The target is a NIPSNAP domain-containing protein from Pseudomonadota.

Target sequence: MIYELKKYTANPGKAEALKQRFQARTMPIFERLGIEVLHCWTEPGAPDAFYYLTRFPSAEARDAALQAFGADPEWKAAKAASETDGPLLAGQTTVALVPTEFSPHEKA

Starting binder: MLTREEVIRELRRLFREAIRELRENAGAGPAVKQRIIKKLFREMIEVLKRYLDEKDVEKVRQRMQNFLDGEGPDEYELRVFLESIIREVRSR

Predicted structure:
Amino acid sequence: MIYELKKYTANPGKAEALKQRFQARTMPIFERLGIEVLHCWTEPGAPDAFYYLTRFPSAEARDAALQAFGADPEWKAAKAASETDGPLLAGQTTVALVPTEFSPHEKA
Amino acid sequence: MLTREEVIRELRRLFREAIRELRENAGAGPAVKQRIIKKLFREMIEVLKRYLDEKDVEKVRQRMQNFLDGEGPDEYELRVFLESIIREVRSR
Repeated sequence: MIYELKKYTANPGKAEALKQRFQARTMPIFERLGIEVLHCWTEPGAPDAFYYLTRFPSAEARDAALQAFGADPEWKAAKAASETDGPLLAGQTTVALVPTEFSPHEKA
Repeated sequence: MLTREEVIRELRRLFREAIRELRENAGAGPAVKQRIIKKLFREMIEVLKRYLDEKDVEKVRQRMQNFLDGEGPDEYELRVFLESIIREVRSR
């Protein structure tokens, strides 16, 4: 299992649009493509920050799924429609994570 | 002319230069970051042409486009993408 914690930073004034796109478009497309989203968070004191955690069965599965996402016609349409006034993202970072054996929720 | 190992070495050099440029422009908007990544991809294609046939180069071009059309590339995703390309080169 490969876990990735992503942090999105929205452009000024775009935080709500970014979160709405993620909820309404990104997450359903992820689910259809086999990209499992485990949690999403905001950060108190950082209103433009948005975090989510994904899980993949392997590096190869992750590569294939993200390639399929970039090629997906629904995603392309959603991105274009939501970014007519410029991009929503100012930036993003990813941290790759491996569960410890004492992690309370990895056993399932 | 280039060997497999020379191609891999050049790809890694190009990547290090692109990462340095991205870090120097960390406060820049997404258009600047896109431009840097597109430049890296063009340079990688020129190196790959010296080792891969036209069919395989075109598959890499498509993978590069899918990467750019995703939600937002970052240094980690770019590194993982590079390693997937290097793995492809090694399989030849």

Every structure and ranking here is a computed prediction about the interface, and none is a laboratory measurement.

The first design makes the binder swaps R63→Y/N66→S in helix 3. Both original residues lie against target Q67 and hydrogen-bond to it, R63 through its backbone, and N66 also touches target A71. The design ranks lower, so the starting binder remains the working design. Y63 still meets target Q67 and S66 still meets target A71, but the hydrogen bonds to the glutamine are gone, which probably outweighs a new salt bridge from binder D69 to target K76.

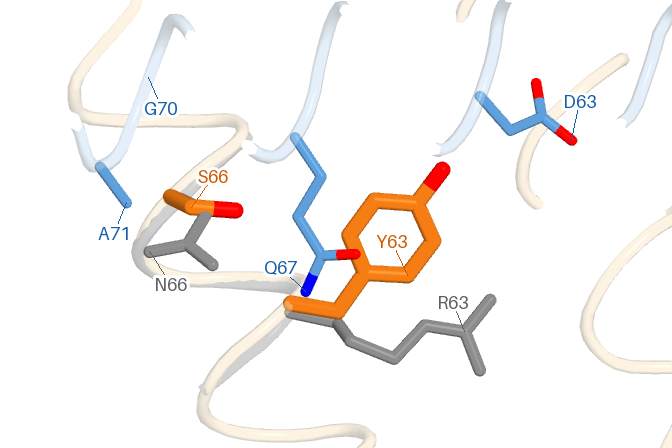
R63→Y/N66→S beside target D63, Q67, G70 and A71, with old side chains in gray, new ones in orange and target residues in blue. These views use one predicted model apiece and draw its polar contacts as dashes; the text follows the consensus of the predictions, so the two can differ.

N66→S/D74→L pairs the same serine with a loop swap. Binder D74 sits along target strand residues Q92, T93 and T94, hydrogen-bonding to Q92 and T94. This design ranks far lower and cannot be placed reliably on the target. Leucine has no side-chain hydrogen-bonding groups, so polar attachments to both the target's helix and its strand are probably weakened.

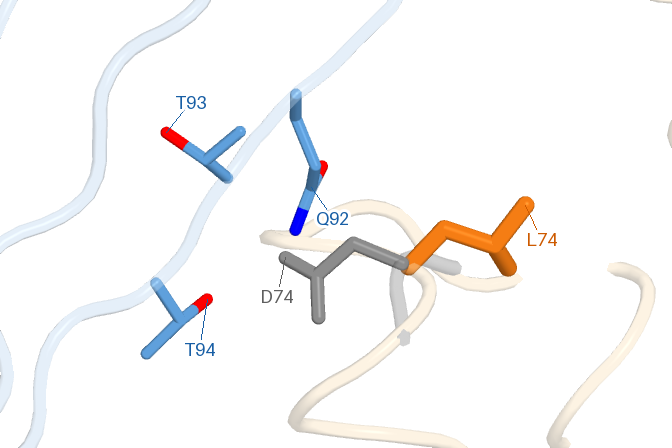
D74→L, overlaid on the earlier design's pose, near target Q92, T93 and T94.

In N66→Y/F81→L, the asparagine bonded to target Q67 changes along with a helix 4 phenylalanine that only grazes that residue. The ranking is much lower, and no dependable pose emerges. Tyrosine may be too large for the asparagine's place, or F81 may support the binder's fold.

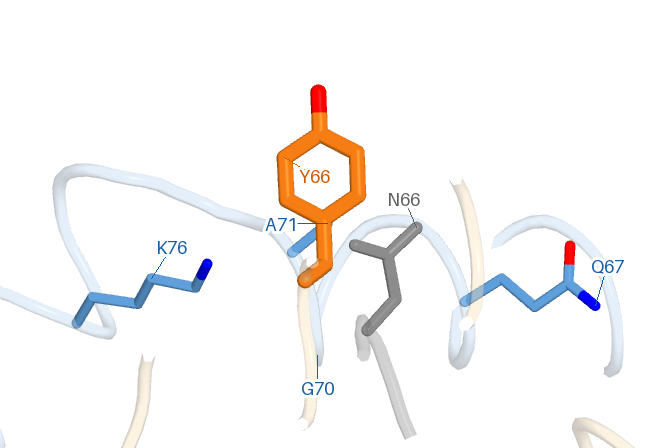
N66→Y with target Q67, G70, A71 and K76.

R63→K/E71→A alters a contact with target Q67 and a loop glutamate that lies against target Y8, W75 and L89 while forming a salt bridge with target R21. The pair ranks higher and becomes the working design. K63 preserves the arginine's contacts, whereas binder A71 only brushes target Y8, F69 and Q92. Holding a charge among largely nonpolar side chains may have cost more than the salt bridge returned, although neither swap is tested alone.

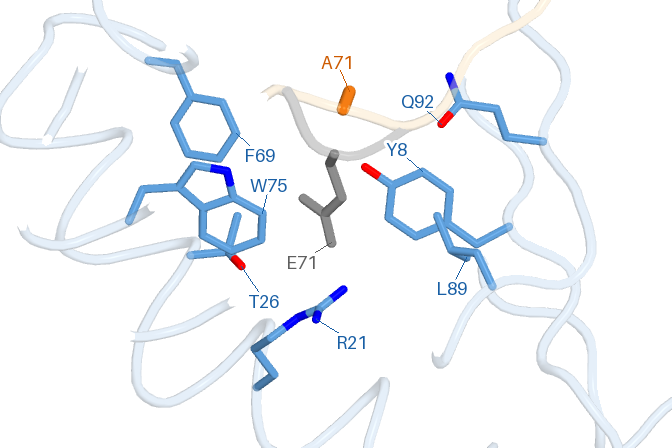
E71→A among target Y8, R21, F69, W75, L89 and Q92.

L68→F/D69→S changes neighbors in helix 3. L68 is in faint contact with target K79, while D69 rests against target G70 and K76 and bonds through its backbone to target W75. The result ranks far lower, with the binder's position uncertain. Added bulk at 68 or serine's weaker preference for helices could disturb the approach to the interface loop.

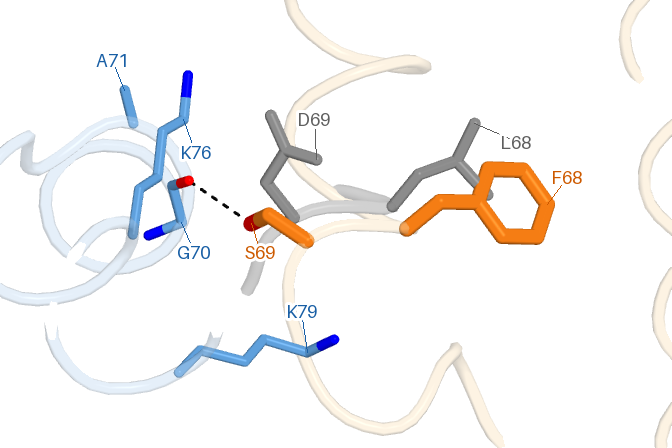
L68→F/D69→S near target G70, A71, K76 and K79.

Y76→L/E77→D acts on helix 4. Y76 lies across target E4, T94 and A96 and hydrogen-bonds to E4. E77 forms salt bridges with target K6 and R62, though it is also near the like charge of target E4. The design falls far below the working design and has no convincing pose. Leucine offers neither tyrosine's flat ring nor its hydroxyl, a plausible cause, but the shorter acid at 77 may contribute.

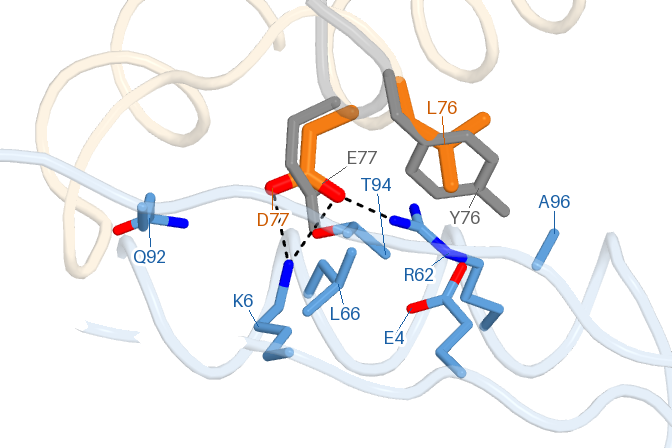
Y76→L/E77→D with target E4, K6, R62, T94 and A96.

K63→Y/V80→E replaces the lysine beside target Q67 and a valine resting on target R62. It ranks much lower, and the prediction settles on no trustworthy arrangement. Glutamate might seem a natural partner for arginine, but target D63 is also close, and position 80 may prefer nonpolar contact. Tyrosine at 63, already part of a lower-ranked design, is also suspect.

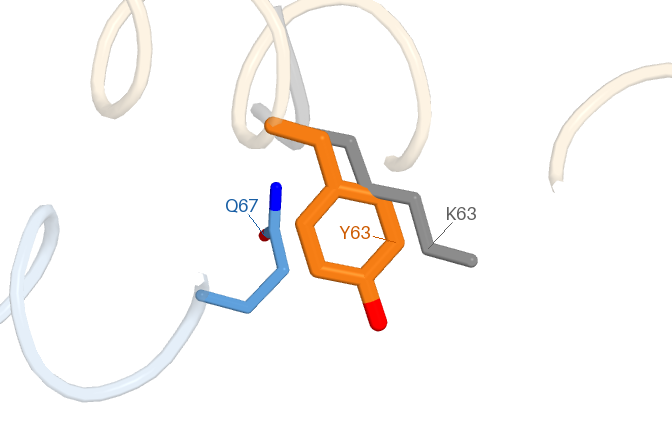
K63→Y, overlaid on the earlier design's pose, beside target Q67.

P30→L/I37→T moves to helix 2, where P30 skims target N11, P87, L89 and A90, and I37 has no consistent target contact. This design ranks higher, and both swaps are carried forward. L30 settles against target L89 and A90 and forms a backbone-to-backbone hydrogen bond with A90, while T37 stays off the interface. Leucine supplies a larger nonpolar surface and the backbone NH that proline lacks, which could explain the gain, though an internal effect of T37 remains possible.

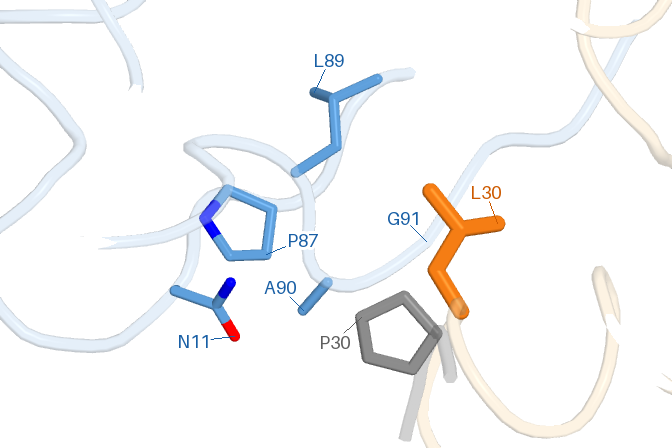
P30→L near target N11, P87, L89, A90 and G91.

L68→A/D69→Y trims the leucine near target K79 and replaces the aspartate that touches target G70 and bonds by its backbone to target W75. The design ranks far lower. Y69 keeps those contacts and reaches target K76, but A68 no longer meets the target. Binder N66 also loses its close fit to target Q67, and binder A71 its backbone bond to target Q92, suggesting that the helix and loop sit less well.

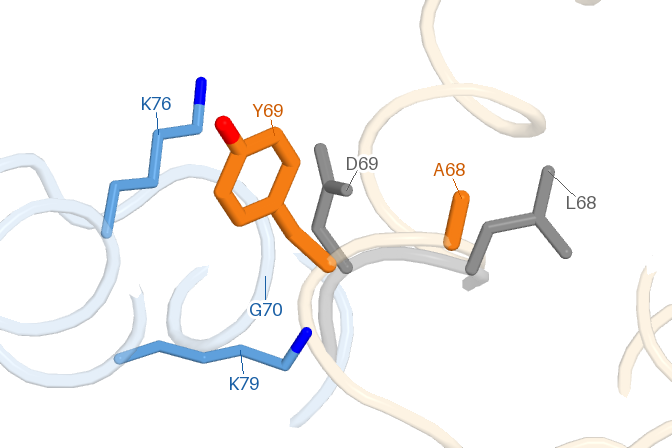
L68→A/D69→Y with target G70, K76 and K79.

Within the binder loop, A71→S/P73→A changes an alanine whose backbone bonds to target Q92 and a proline that lightly touches the same glutamine. A lower ranking follows. Both new residues merely graze target Q92. Although hydrogen bonds appear elsewhere, the bond from binder L30 to target A90 and the salt bridge from binder E77 to target R62 disappear. Removing proline may loosen the loop, and serine may suit this site less than alanine.

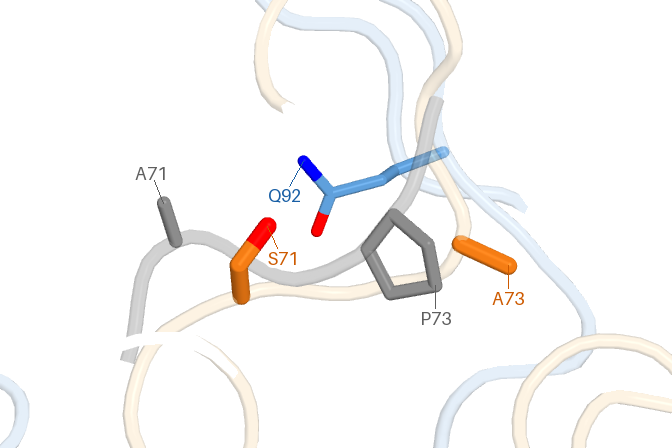
A71→S/P73→A beside target Q92.

L30→P/E77→A replaces the leucine lying against target L89 and A90 and the glutamate paired with target K6 and R62. It ranks lower than the working design. P30 touches only target A90, without the backbone bond, and A77 makes no lasting contact. Either loss could account for the decline, which new contacts from binder Y76 and V80 to target R62 do not appear to offset.

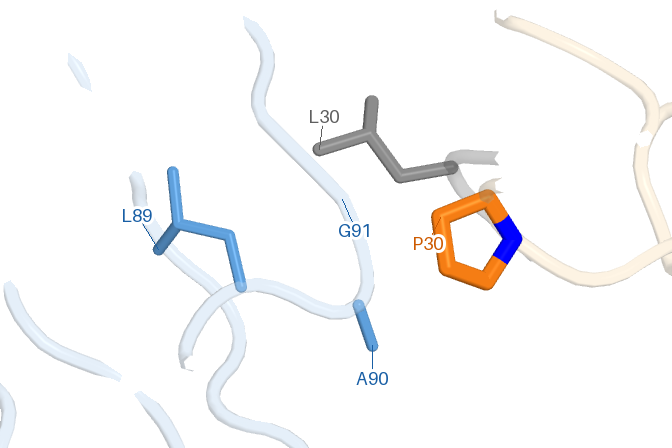
L30→P with target L89, A90 and G91.

In K33→R/A71→E, the original lysine has no regular target partner, and the alanine bonds through its backbone to target Q92. The design ranks lower, yet it gains contacts. R33 bonds to the backbone of target A90, and E71 makes a salt bridge with target K6 and hydrogen bonds with target Y8 and Y52. Stripping water from the glutamate may again be costly. Binder L30 also slips off target L89, and binder N66 off target G70.

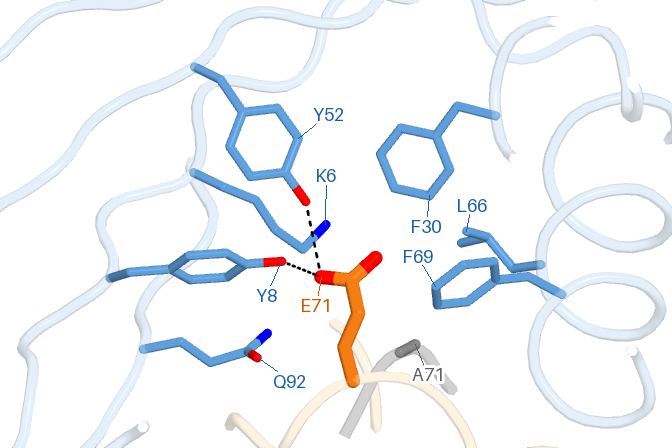
A71→E among target K6, Y8, F30, Y52, L66, F69 and Q92.

L30→P/K59→E exchanges the leucine at target L89 and A90 together with a helix 3 lysine that has no stable target contact. The pair ranks far lower. P30 only skims those target residues and lacks the backbone bond, while E59 stays unengaged. This supports a role for L30, although the charge reversal at 59 may matter in ways the contacts do not show.

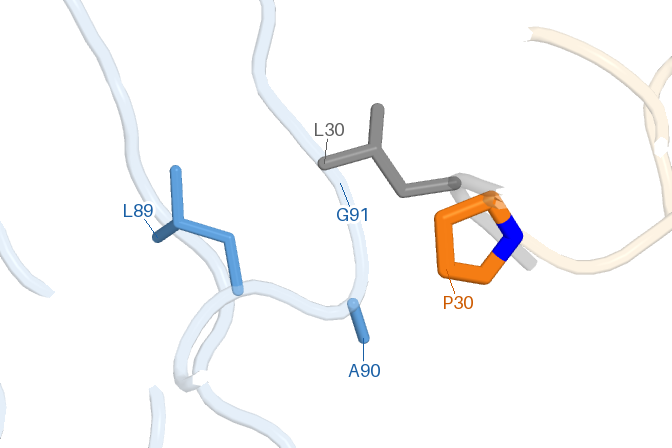
L30→P beside target L89, A90 and G91.

K63→S/G70→H shortens the lysine against target Q67 and adds a side chain to a loop glycine that brushes target F69, G70 and W75. The ranking drops sharply. S63 keeps the backbone bond but no longer nestles against target Q67. H70 presses against target L66, F69 and G70, while binder A71 loses its bond to target Q92. The loop may need glycine's small size or unusual backbone freedom.

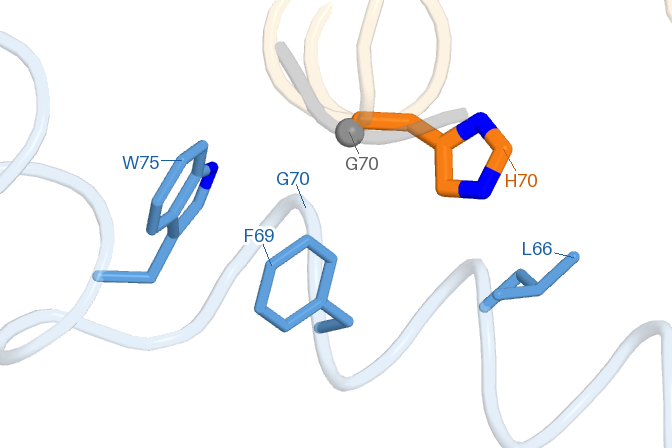
Binder G70→H with target L66, F69, G70 and W75.

N66→Y/A71→E replaces the asparagine that bonds to target Q67 and touches target G70 and A71, along with the alanine bonded to target Q92. This combination ranks much lower and yields no reliable pose. Each swap has already appeared in a lower-ranked design, consistent with a preference for compact, neutral residues at both positions.

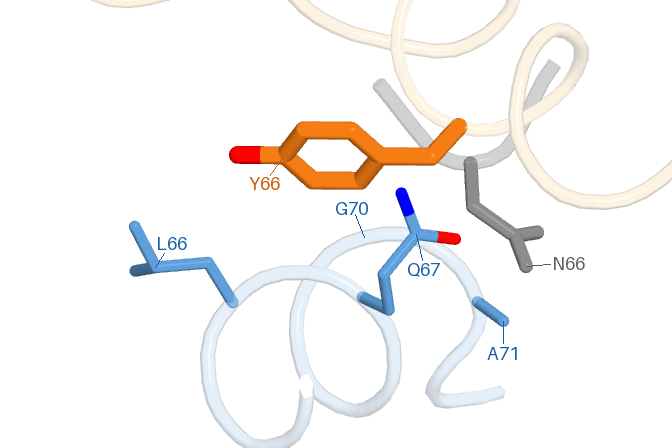
N66→Y near target L66, Q67, G70 and A71.

E77→N/V80→M changes the glutamate that bridges to target K6 and R62 near target E4, and a valine now only loosely touching target R62 and D63. The design ranks higher and takes over as the working design. N77 hydrogen-bonds to target R62, and M80 lies against that arginine. Binder A71 also gains contact with target L66, and binder D74 bonds to the backbone of target T94. A neutral amide plausibly avoids repulsion from target E4 while methionine extends the nonpolar contact, but their contributions cannot be separated.

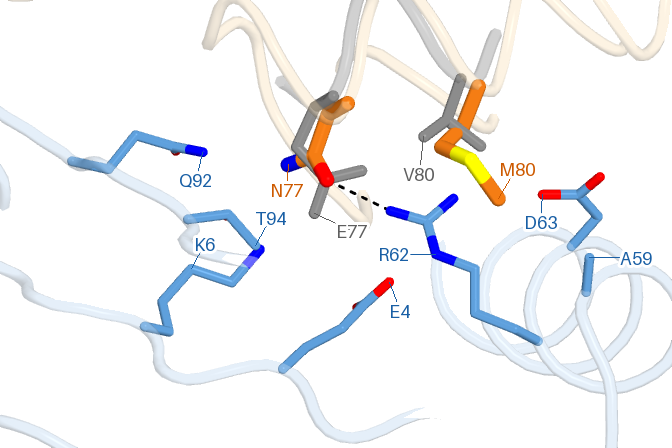
E77→N/V80→M with target E4, K6, A59, R62 and D63.

K63→F/G70→A revisits the lysine at target Q67 and the glycine now skimming target L66, F69 and G70. It ranks far lower. F63 retains the lysine's contacts and A70 meets target F69, but binder A71 loses its hold on target L66 and Q92, and binder D74 parts from target T93. As with histidine, a side chain at 70 seems to displace the loop, though position 63 changes in both designs.

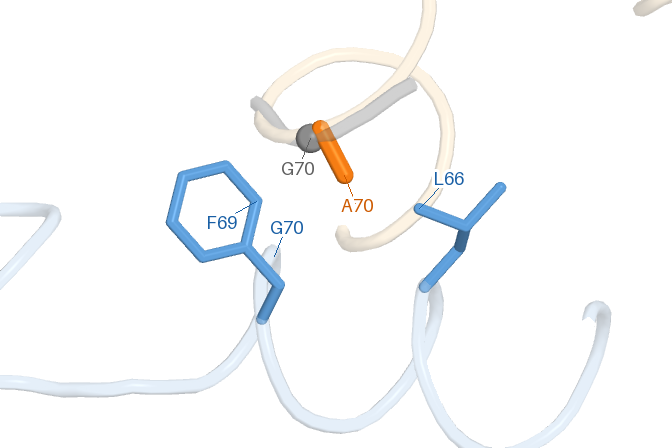
Binder G70→A beside target L66, F69 and G70.

E24→A/V60→A changes residues in helices 1 and 3 that have no persistent target contact. The ranking is essentially unchanged, and the working design is kept. Neither alanine engages the target, so these side chains appear to matter little to the interface.

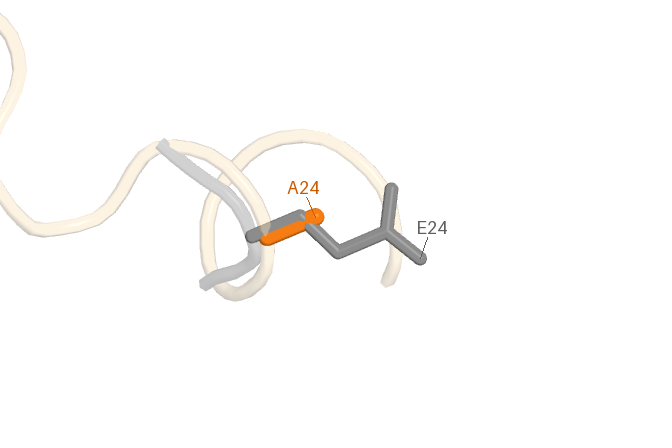
E24→A, with no target residue close enough to draw.

D53→S/E88→F replaces acidic residues in a loop and in helix 4, neither in regular contact with the target. It ranks about level and is not adopted. The new residues also stay off the interface, and the loss of contact between binder A71 and target L66 has little apparent effect.

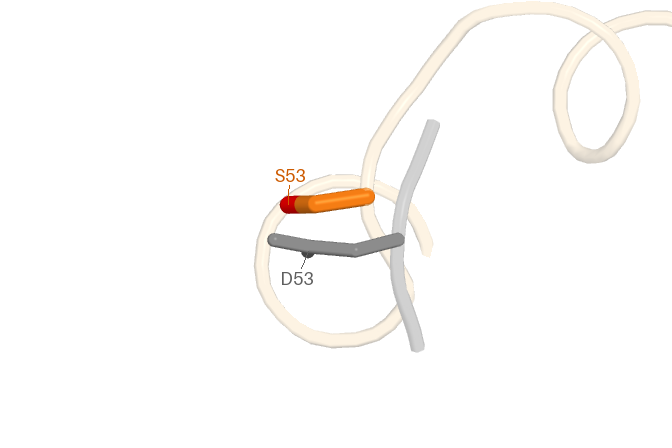
D53→S, with no target residue near enough to show.

The best design overall carries P30→L/I37→T/R63→K/E71→A/E77→N/V80→M. It ranks far higher than the starting binder, and its interface is predicted with confidence.

Final binder: MLTREEVIRELRRLFREAIRELRENAGAGLAVKQRITKKLFREMIEVLKRYLDEKDVEKVRQKMQNFLDGAGPDEYNLRMFLESIIREVRSR

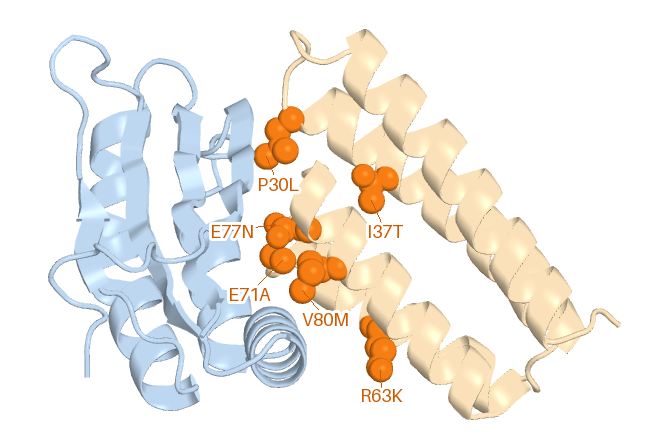
The final complex, with the target in pale blue, the binder in pale orange and side chains that differ from the start as orange spheres.

Along the target's strands and adjoining loop, the predictions favor hydrogen bonds backed by close nonpolar contact. A leucine at binder position 30 meets target L89 and the backbone of target A90. A compact binder loop, with glycine at 70 and 72, alanine at 71 and proline at 73, presents its backbone to target Q92. Aspartate at 74 bonds to target Q92 and T94, and tyrosine at 76 supplies a ring and a hydroxyl beside target E4.

Along the target's helices, the predictions favor lysine at 63 and asparagine at 66 against target Q67, with aspartate at 69 beside target G70. Target R62 is best matched by a neutral amide at 77 together with a long nonpolar side chain at 80. Binder R87, never varied, makes a salt bridge with target D63.

Designs rank lower with proline at 30, serine or an aromatic residue at 63 or 66, any tested side chain at 70, glutamate at 71 or 80, leucine at 74 or 76, or the tested replacements at 68 and 69. Because the swaps come in pairs, these individual preferences are inferences. Together they suggest avoiding added bulk or charge that unseats the binder loop from target Q92, even when it brings new contacts.